Changing a nanobody against a cyanobacterial WGR domain

The starting design is a nanobody of 124 residues that sits against the strands and loops of a WGR domain-containing protein from Cyanophyceae, using all three of its binding loops (CDR1, CDR2 and CDR3) and part of its framework. All structures and effects on binding described here come from computer prediction, not from experiments.

Target sequence, possibly one domain of the protein: MPTYEMELWQTHRWQKETRYYICRLEQDLFGQWLISSEWGGLRVGRRRLREELYDTYDLALARLEQVNRKRIRRKYERALW

Starting nanobody: QVQLQQSGGGLVQAGGSLRLSCAASGRTSSIRSFGWFRQAPGKEREFVGGIRWSGGPTTYADSVRGRFTISRDDAKATVYLQMNSLKPEDTAVYYCATRPRSSSYDDTSPSDIWGQGTQVTVSS

A model of the two together, with the target as the first chain:
Amino acid sequence: MPTYEMELWQTHRWQKETRYYICRLEQDLFGQWLISSEWGGLRVGRRRLREELYDTYDLALARLEQVNRKRIRRKYERALW
Amino acid sequence: QVQLQQSGGGLVQAGGSLRLSCAASGRTSSIRSFGWFRQAPGKEREFVGGIRWSGGPTTYADSVRGRFTISRDDAKATVYLQMNSLKPEDTAVYYCATRPRSSSYDDTSPSDIWGQGTQVTVSS
């Protein structure tokens, strides 16, 4: 059975005007570290998804931080929802 | 919400074959992976094999490699476990499991979803 370290899991929600971006640091069913991203328009419509596997927590965390820095650089703000 | 319904299983002689099915319903578009697990009496549940919907190799526990095969039917959101060359030590309750993608607005930690279990008994 995989061991989940759920205290390390994070969810970050970003918004700029009518666009949103969500990224999650979590583990998959096999316990492997996963960065799960979703983005699109706030209206009902097509969304995009991306999932990236990482061998270690530290690698996944570094990727999460990179994703968050890019949102700040692109003038996204933390979502209120 | 995802639900898993298992089918298949039963009693078979050593050397025989069985095929288990695990059909998902509900928010099946949120499914990312399936795992097969088994639990023999008095033992802890153990990993048998798994498959990711995003691709990549199917993985297997060493004890079943070469004898068991996982396959999937994307249209039916169903995963299969083909068990060949069965041995008495394969006797167990078999479970399928998944961990669906969280919804956009849900802050709660996602839970693993388990099927109800299917008995497989392999006689000498």
């Amino acid at each position: 059975m995989p061991t989940y370290e759920m205290e390390l899991w994070q969810t970050h929600r970003w918004q700029k005007e009518t666009r949103y971006y969500i990224c999650r640091l979590e583990q998959d069913l096999f316990g492997q570290w996963l960065i799960s991203s979703e983005w699109g328009g706030l209206r009902v419509g097509r969304r995009r998804l991306r999932e990236e596997l990482y061998d270690t927590y530290d690698l996944a965390l570094a990727r999460l931080e990179q994703v968050n820095r890019k949102r700040i650089r692109r003038k996204y703000e933390r979502a209120l929802w | 919400q995802v639900q898993l319904q298992q089918s298949g299983g039963g009693l078979v002689q050593a050397g025989g074959s069985l095929r288990l099915s695990c059909a998902a319903s509900g928010r099946t578009s949120s499914i990312r992976s399936f795992g097969w697990f088994r639990q023999a009496p008095g033992k802890e549940r153990e990993f048998v094999g798994g498959i990711r919907w995003s691709g990549g190799p199917t993985t297997y526990a060493d004890s079943v490699r070469g004898r068991f095969t996982i396959s999937r039917d994307d249209a039916k959101a169903t995963v299969y476990l083909q068990m060949n060359s069965l041995k008495p030590e394969d006797t167990a309750v078999y479970y399928c499991a998944t961990r669906p993608r969280s919804s956009s607005y849900d802050d709660t930690s996602p839970s693993d979803i388990w099927g109800q279990g299917t008995q497989v008994t392999v006689s000498s």

Residues are numbered sequentially along each chain, with no antibody numbering scheme. The nanobody's Arg32, Arg52, Arg99 and Arg101 form salt bridges with an acidic patch on the target, made of Glu26, Asp28 and Glu51. Its Ser33, Phe47 and Arg52 rest against the target's Phe30, while the framework covers the target's Met1. Farther along, CDR3 reaches the target's Arg13, Arg24 and Trp81. Each variant is built on the current lead, the best design so far, and compared with it.

The first variant changes Ile51 to Pro in CDR2 and Ser103 to Lys in CDR3, for a large predicted loss. Ile51 only grazes the target's Phe30, and Ser103 hydrogen-bonds through its backbone to the target's Arg24. The variant has no reliable placement on the target. Proline may distort the backbone, or lysine may be repelled by Arg24, but the effects cannot be separated.

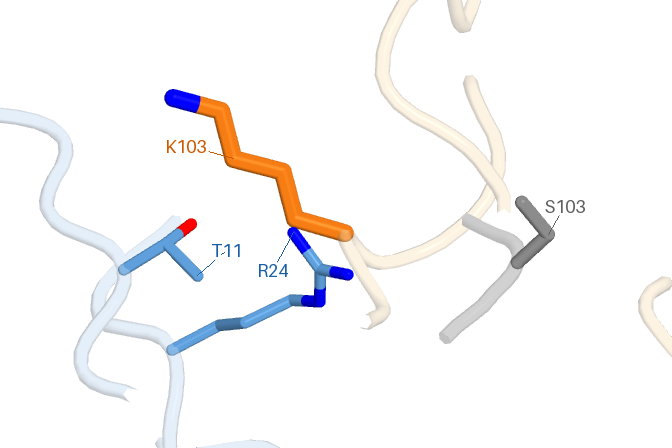
Ser103 to Lys near target Thr11 and Arg24, overlaid on the earlier pose, with the old side chain gray, the new one orange and target residues blue. The close-ups each come from a single predicted structure, whose polar contacts are dashed; the text counts only contacts that most of the models share.

With Arg52 to Tyr in CDR2 and Ser102 to Arg in CDR3, the modelled interface improves. Tyr52 gives up arginine's salt bridge to the target's Asp28, but hydrogen-bonds to Asp28 and Gln32 and lies against Asp28, Phe30 and Leu53. A ring with a hydroxyl plausibly suits this mix of oily and polar neighbors. Arg102, replacing a serine that made little contact, forms a salt bridge with the target's Glu26 despite the nearby positive charge of Arg24. Either change could be responsible, and both enter the current lead.

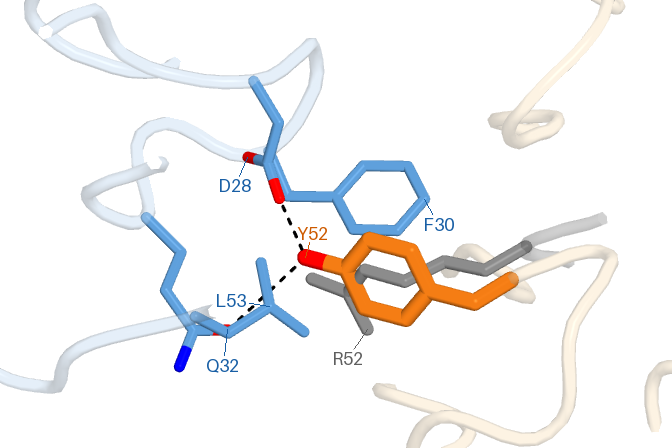
Arg52 to Tyr beside target Asp28, Phe30, Gln32 and Leu53.

Changing Tyr52 back to Arg, along with Ser104 to Asp in CDR3, makes the modelled interaction weaker. Arg52 recovers its salt bridge to the target's Asp28 but lacks the ring's packing there. Asp104, where serine made only glancing contacts, pairs with the target's Arg47 yet sits close to the negative Glu38. New salt bridges evidently do not guarantee a gain, and neither change is kept.

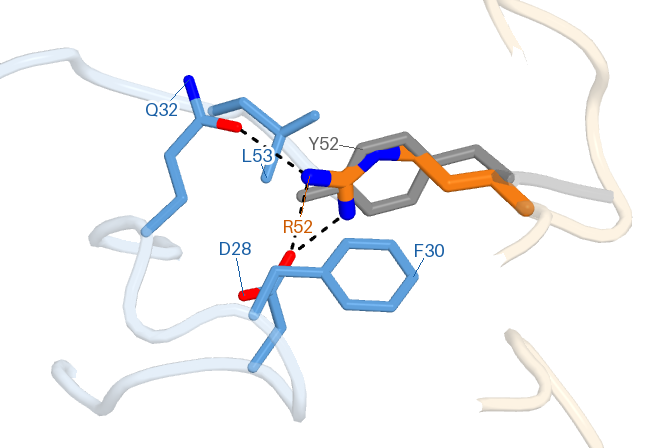
Tyr52 to Arg beside target Asp28, Phe30, Gln32 and Leu53.

Arg99 to Gly, alone in CDR3, brings a large predicted loss. The arginine packs against the target's Tyr4 and Leu29 and hydrogen-bonds to the backbone of Gln27 and Asp28. Glycine has no side chain to do either job, and no dependable binding pose emerges, which suggests that Arg99 is an anchor.

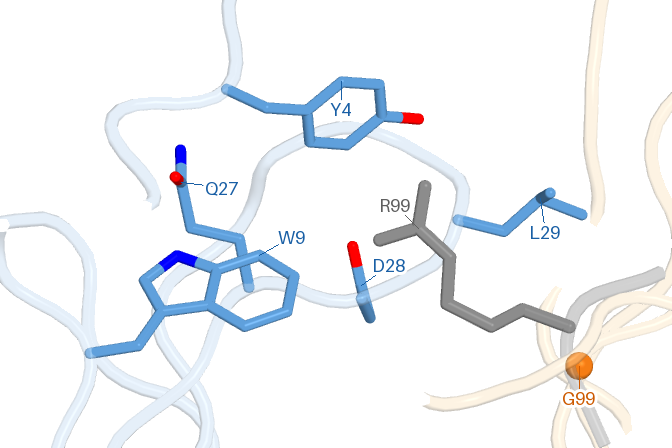
Arg99 to Gly near target Tyr4, Trp9, Gln27, Asp28 and Leu29.

Next come Ser33 to His in CDR1 and Tyr105 to Pro and Asp106 to Tyr in CDR3, which together give a predicted gain. Ser33 touches just Phe30 on the target, whereas His33 spreads across Asp28, Leu29 and Phe30 and hydrogen-bonds to the Leu29 backbone. Pro105 keeps the old tyrosine's contact with the target's Trp81, adds Tyr20 and makes a backbone hydrogen bond to Arg13. Tyr106 trades a backbone bond to the target's Arg24 for packing on Trp81. Fuller coverage of these nonpolar surfaces probably helps, though no single change can claim the credit. All three are carried forward.

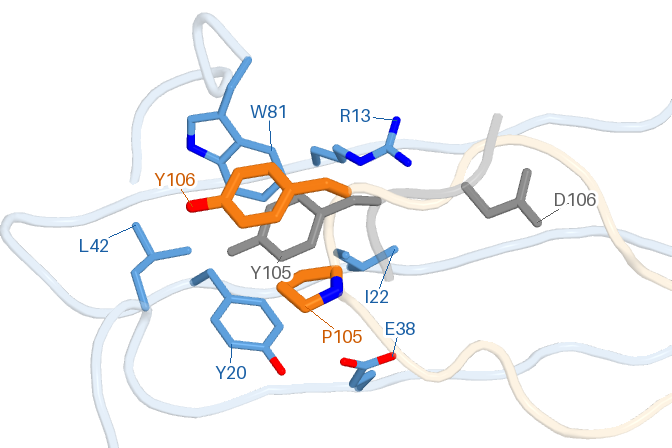
Tyr105 to Pro and Asp106 to Tyr near target Arg13, Tyr20 and Trp81.

The modelled interface deteriorates sharply with Phe34 to Tyr and Gly35 to Pro in CDR1. The original residues only brush the target around Leu29 and Phe30, and the variant cannot be placed with confidence. With so little contact to lose, disturbance of the nanobody's own structure is a plausible cause.

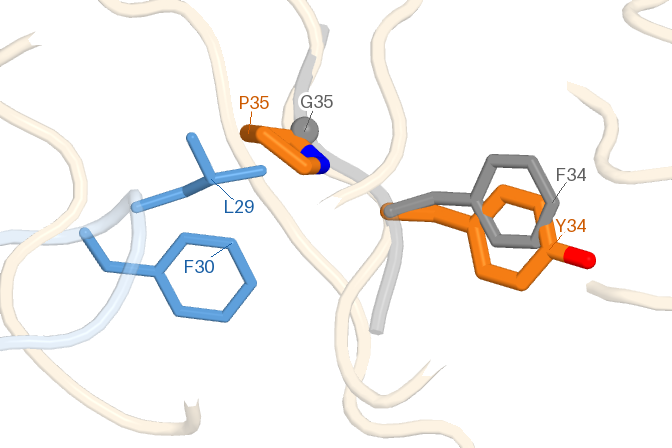
Phe34 to Tyr and Gly35 to Pro near target Leu29 and Phe30, overlaid on the earlier pose.

Pairing Tyr52 to Leu with Arg99 to Val produces a large predicted loss. Neither new side chain can form hydrogen bonds, as Tyr52 does with the target's Asp28 and Arg99 with the Gln27 backbone. No convincing pose remains, so nonpolar bulk seems insufficient at one or both sites.

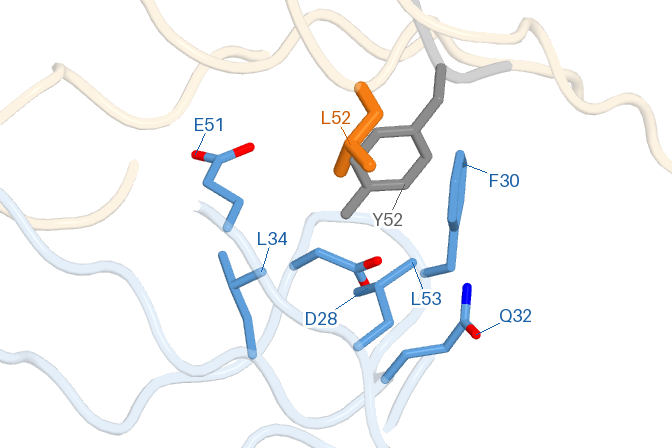
Tyr52 to Leu near target Asp28, Phe30, Gln32 and Leu53.

Arg32 to Tyr in CDR1 and Arg101 to Ala in CDR3 leave the modelled interaction about as strong as before. Both arginines give up salt bridges to the target's Glu51, but Tyr32 still lies against Leu34 and Glu51, and Ala101 rests on Leu49. These charge pairs may be worth little, perhaps because water competes for them, or the packing may compensate. The current lead stays.

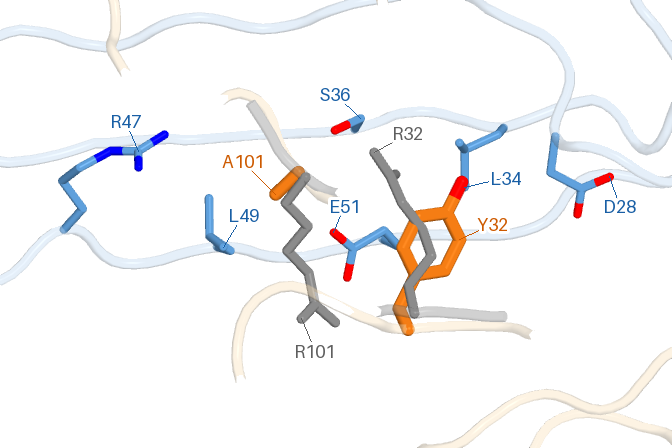
Arg32 to Tyr and Arg101 to Ala near target Leu34, Leu49 and Glu51.

Thr59 to Ile in CDR2 makes no clear predicted difference. Isoleucine packs against the target's Phe30, which threonine only skims, but the nanobody's Pro57 loses contact with the target's Leu53. The two effects may cancel, and the change is not adopted.

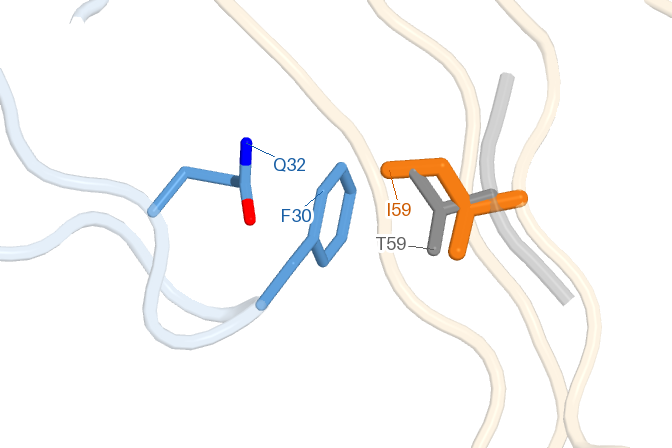
Thr59 to Ile beside target Phe30 and Gln32.

Combining Ile51 to Tyr with Pro105 to Gln gives a predicted loss. Position 51 stays at the fringe of the target's Phe30, and Gln105 keeps proline's contacts with Arg13, Tyr20 and Trp81. Elsewhere contacts shift, with the nanobody's His33 leaving Phe30 and Pro57 leaving Leu53. The cause may be indirect, such as a bulky ring displacing CDR2 or a looser CDR3 without proline.

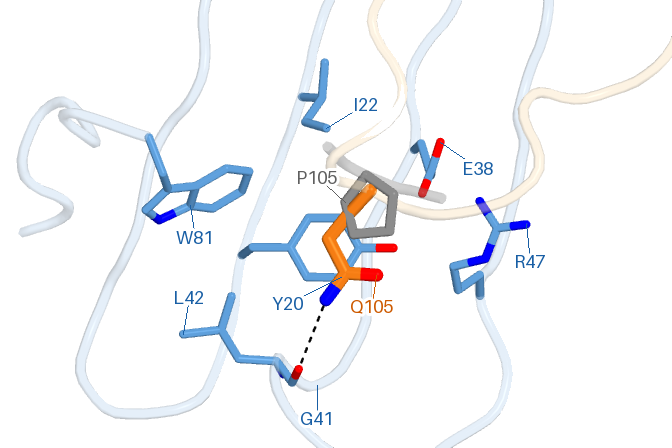
Pro105 to Gln near target Tyr20, Ile22 and Trp81.

After His33 to Ile and Ser103 to Gly, the modelled interface is essentially unchanged. Ile33 covers the same target residues, Asp28, Leu29 and Phe30, without histidine's hydrogen bond, while Gly103 gains a backbone bond to the target's Arg47. Coverage may matter more than hydrogen bonding at position 33, although the glycine could mask a cost. The current lead keeps His33 and Ser103.

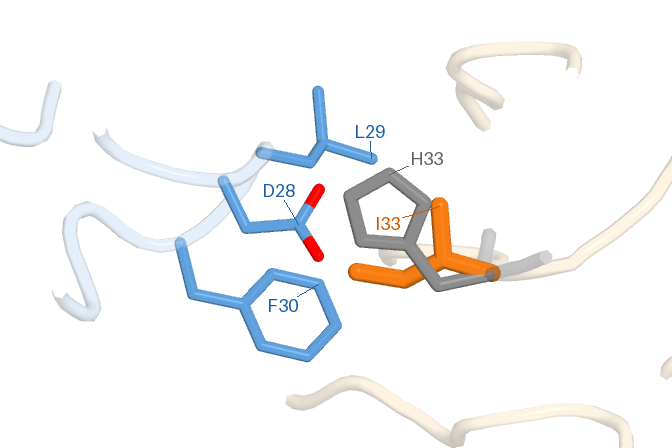
His33 to Ile against target Asp28, Leu29 and Phe30.

With Arg99 to Leu alone, the modelled interaction gets much weaker. Leucine preserves the packing on the target's Leu29 but not the hydrogen bond to the Gln27 backbone, and the framework's Arg45 loses its backbone bond to the target's Met1. Together with the glycine and valine results, this suggests that the site needs arginine's reach and polar, positive tip.

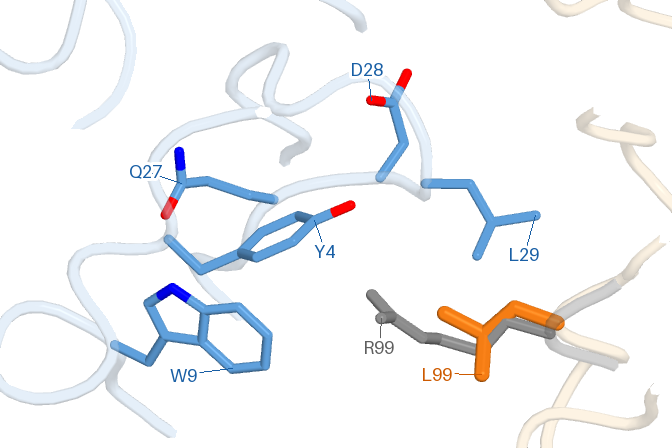
Arg99 to Leu near target Gln27, Asp28 and Leu29.

A variant carrying Ile51 to Phe, Thr59 to Glu and Pro105 to Ile shows a predicted loss. Phe51 remains marginal to the target's Phe30, Glu59 finds no lasting partner, and Ile105 adds the target's Ile22 to proline's contacts. Meanwhile the nanobody's Phe47 and Pro57 let go of the target's Pro2 and Leu53. Like the earlier Tyr51 variant, this one both puts a ring at 51 and removes Pro105, so the blame cannot be assigned.

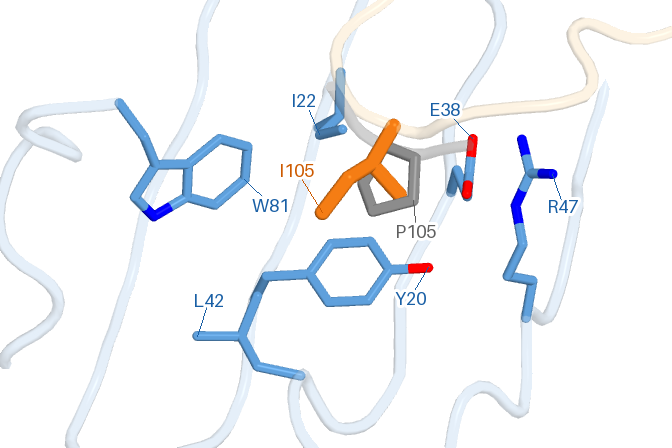
Pro105 to Ile near target Tyr20, Ile22 and Trp81.

Phe34 to Met in CDR1 makes the modelled interaction stronger. Like phenylalanine, methionine hardly reaches the target's Phe30, so its own contacts do not explain the result. The framework's Phe37 does gain packing on the target's Leu29, perhaps because the more flexible side chain lets its surroundings settle. Met34 joins the current lead.

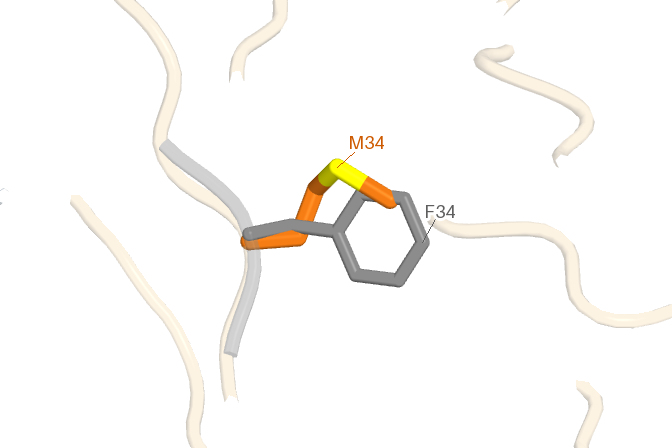
Phe34 to Met, with no target residue near enough to be drawn.

For Thr108 to Glu in CDR3, the prediction is neither a gain nor a loss. Threonine sits at the edge of the target's Arg13 and Arg24, and glutamate forms a salt bridge with Arg13. That pairing may only repay the cost of taking the charges out of water. Thr108 stays.

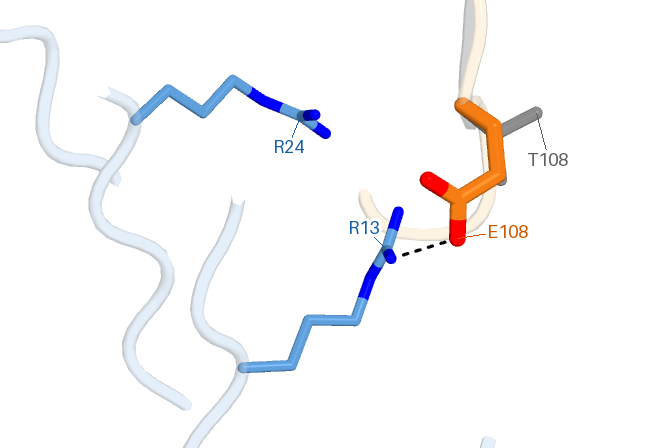
Thr108 to Glu beside target Arg13 and Arg24.

The modelled interface deteriorates when Asp112 changes to Met in CDR3. Methionine packs against the target's Tyr4 and Leu29, where aspartate makes little contact. However, the nanobody's Arg32, His33 and Pro57 lose packing on the target's Glu51, Phe30 and Leu53, respectively. The new contact seems to come at the expense of the wider fit.

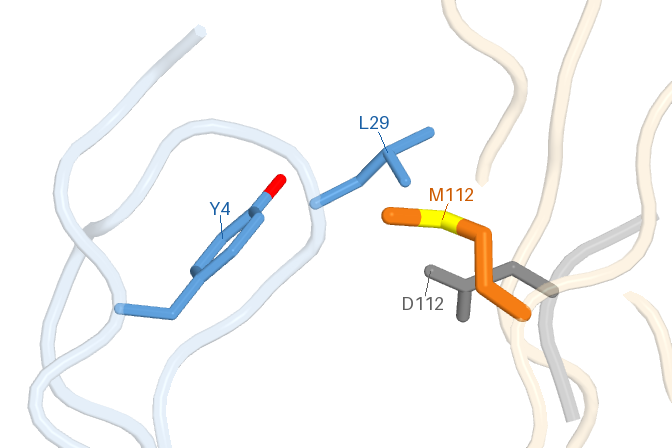
Asp112 to Met beside target Tyr4 and Leu29.

Tyr52 to Lys on its own causes a large predicted loss. Lysine keeps contact with the target's Phe30 but loses Leu53 and, despite its opposite charge, Asp28. The nanobody's His33 also loses its packing on Asp28 and its bond to the Leu29 backbone. In line with the arginine and leucine variants, this site appears to prefer tyrosine's ring and hydroxyl to positive charge or nonpolar bulk alone.

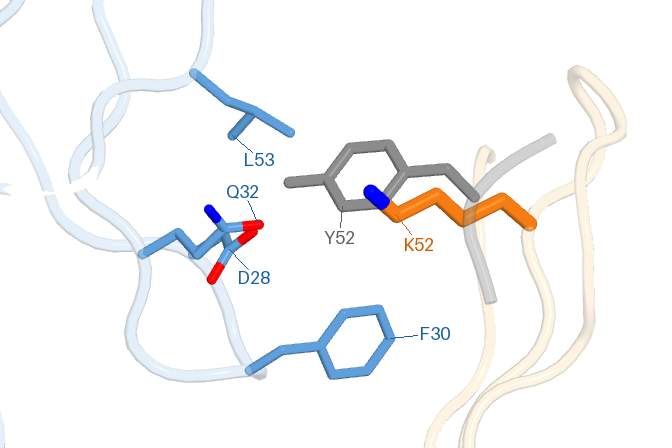
Tyr52 to Lys near target Asp28, Phe30, Gln32 and Leu53.

With Gly50 to Pro and Tyr52 to Asp in CDR2, plus Arg99 to Tyr, the modelled interaction gets far weaker. No trustworthy pose is found. The variant removes both side chains that grip the target from Gln27 to Phe30, brings a negative charge toward its Asp28, and puts proline where glycine only skirts Phe30. Any of these could contribute.

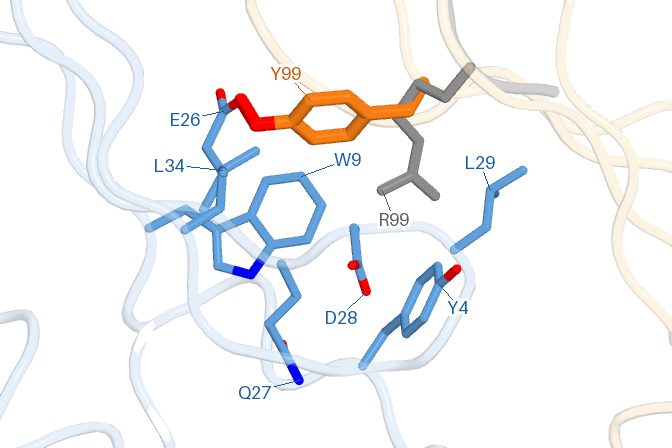
Arg99 to Tyr near target Glu26, Gln27, Asp28 and Leu29.

Changing Gly35 to Tyr, Ser103 to Asn and Asp107 to Gly leads to a large predicted loss. In the current lead, Gly35 lightly touches the target's Leu29 and Phe30, Ser103 brushes Arg47, and the Asp107 backbone hydrogen-bonds to Arg13 and Arg24. The variant has no reliable placement. Tyrosine may not fit in glycine's space, or Gly107 may loosen CDR3.

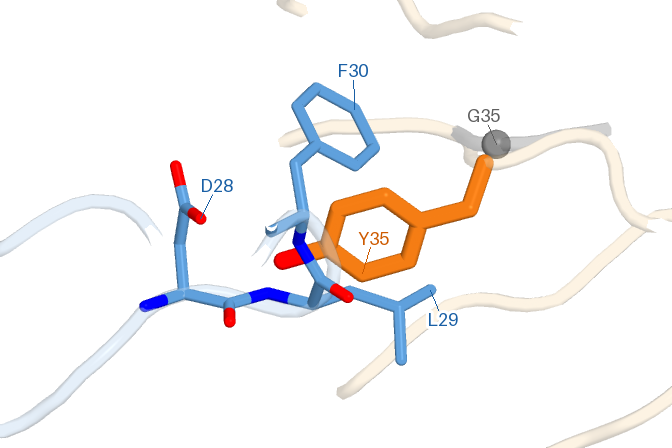
Gly35 to Tyr near target Asp28, Leu29 and Phe30, overlaid on the earlier pose.

The best design overall is the Met34 variant, which carries Ser33 to His, Phe34 to Met, Arg52 to Tyr, Ser102 to Arg, Tyr105 to Pro and Asp106 to Tyr. It shows a large predicted gain over the start, and its interface is modelled with confidence.

Final sequence: QVQLQQSGGGLVQAGGSLRLSCAASGRTSSIRHMGWFRQAPGKEREFVGGIYWSGGPTTYADSVRGRFTISRDDAKATVYLQMNSLKPEDTAVYYCATRPRRSSPYDTSPSDIWGQGTQVTVSS

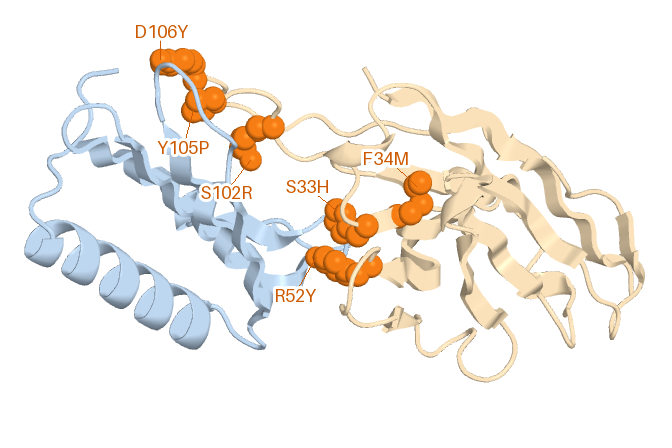
The whole final complex, with the target pale blue, the nanobody pale orange and side chains that differ from the start as orange spheres.

The predictions favor, above all, a close fit around the target's Gln27 to Phe30. On the nanobody, that means arginine at 99 to bond to the target's backbone, tyrosine at 52 to combine packing with a hydrogen bond to Asp28, and a side chain such as histidine or isoleucine at 33 to cover this stretch. Methionine is preferred to phenylalanine at 34, and framework residues Phe37, Arg45, Phe47 and Trp114 add packing around the target's Met1, Pro2, Leu29 and Phe30.

In CDR3, the predictions favor Arg102 facing the target's Glu26, Pro105 against its Tyr20 and Trp81, and Tyr106 against Trp81, though each arrived alongside other changes. Salt bridges to the target's Glu51 appear dispensable, and an added one to Arg13 brings no predicted gain. The predictions argue against replacing the nanobody's Arg99 or Tyr52, or putting methionine at 112. Less certainly, since these were tried only in combination, they discourage replacing Gly35, Gly50 or Ile51 with proline or an aromatic residue.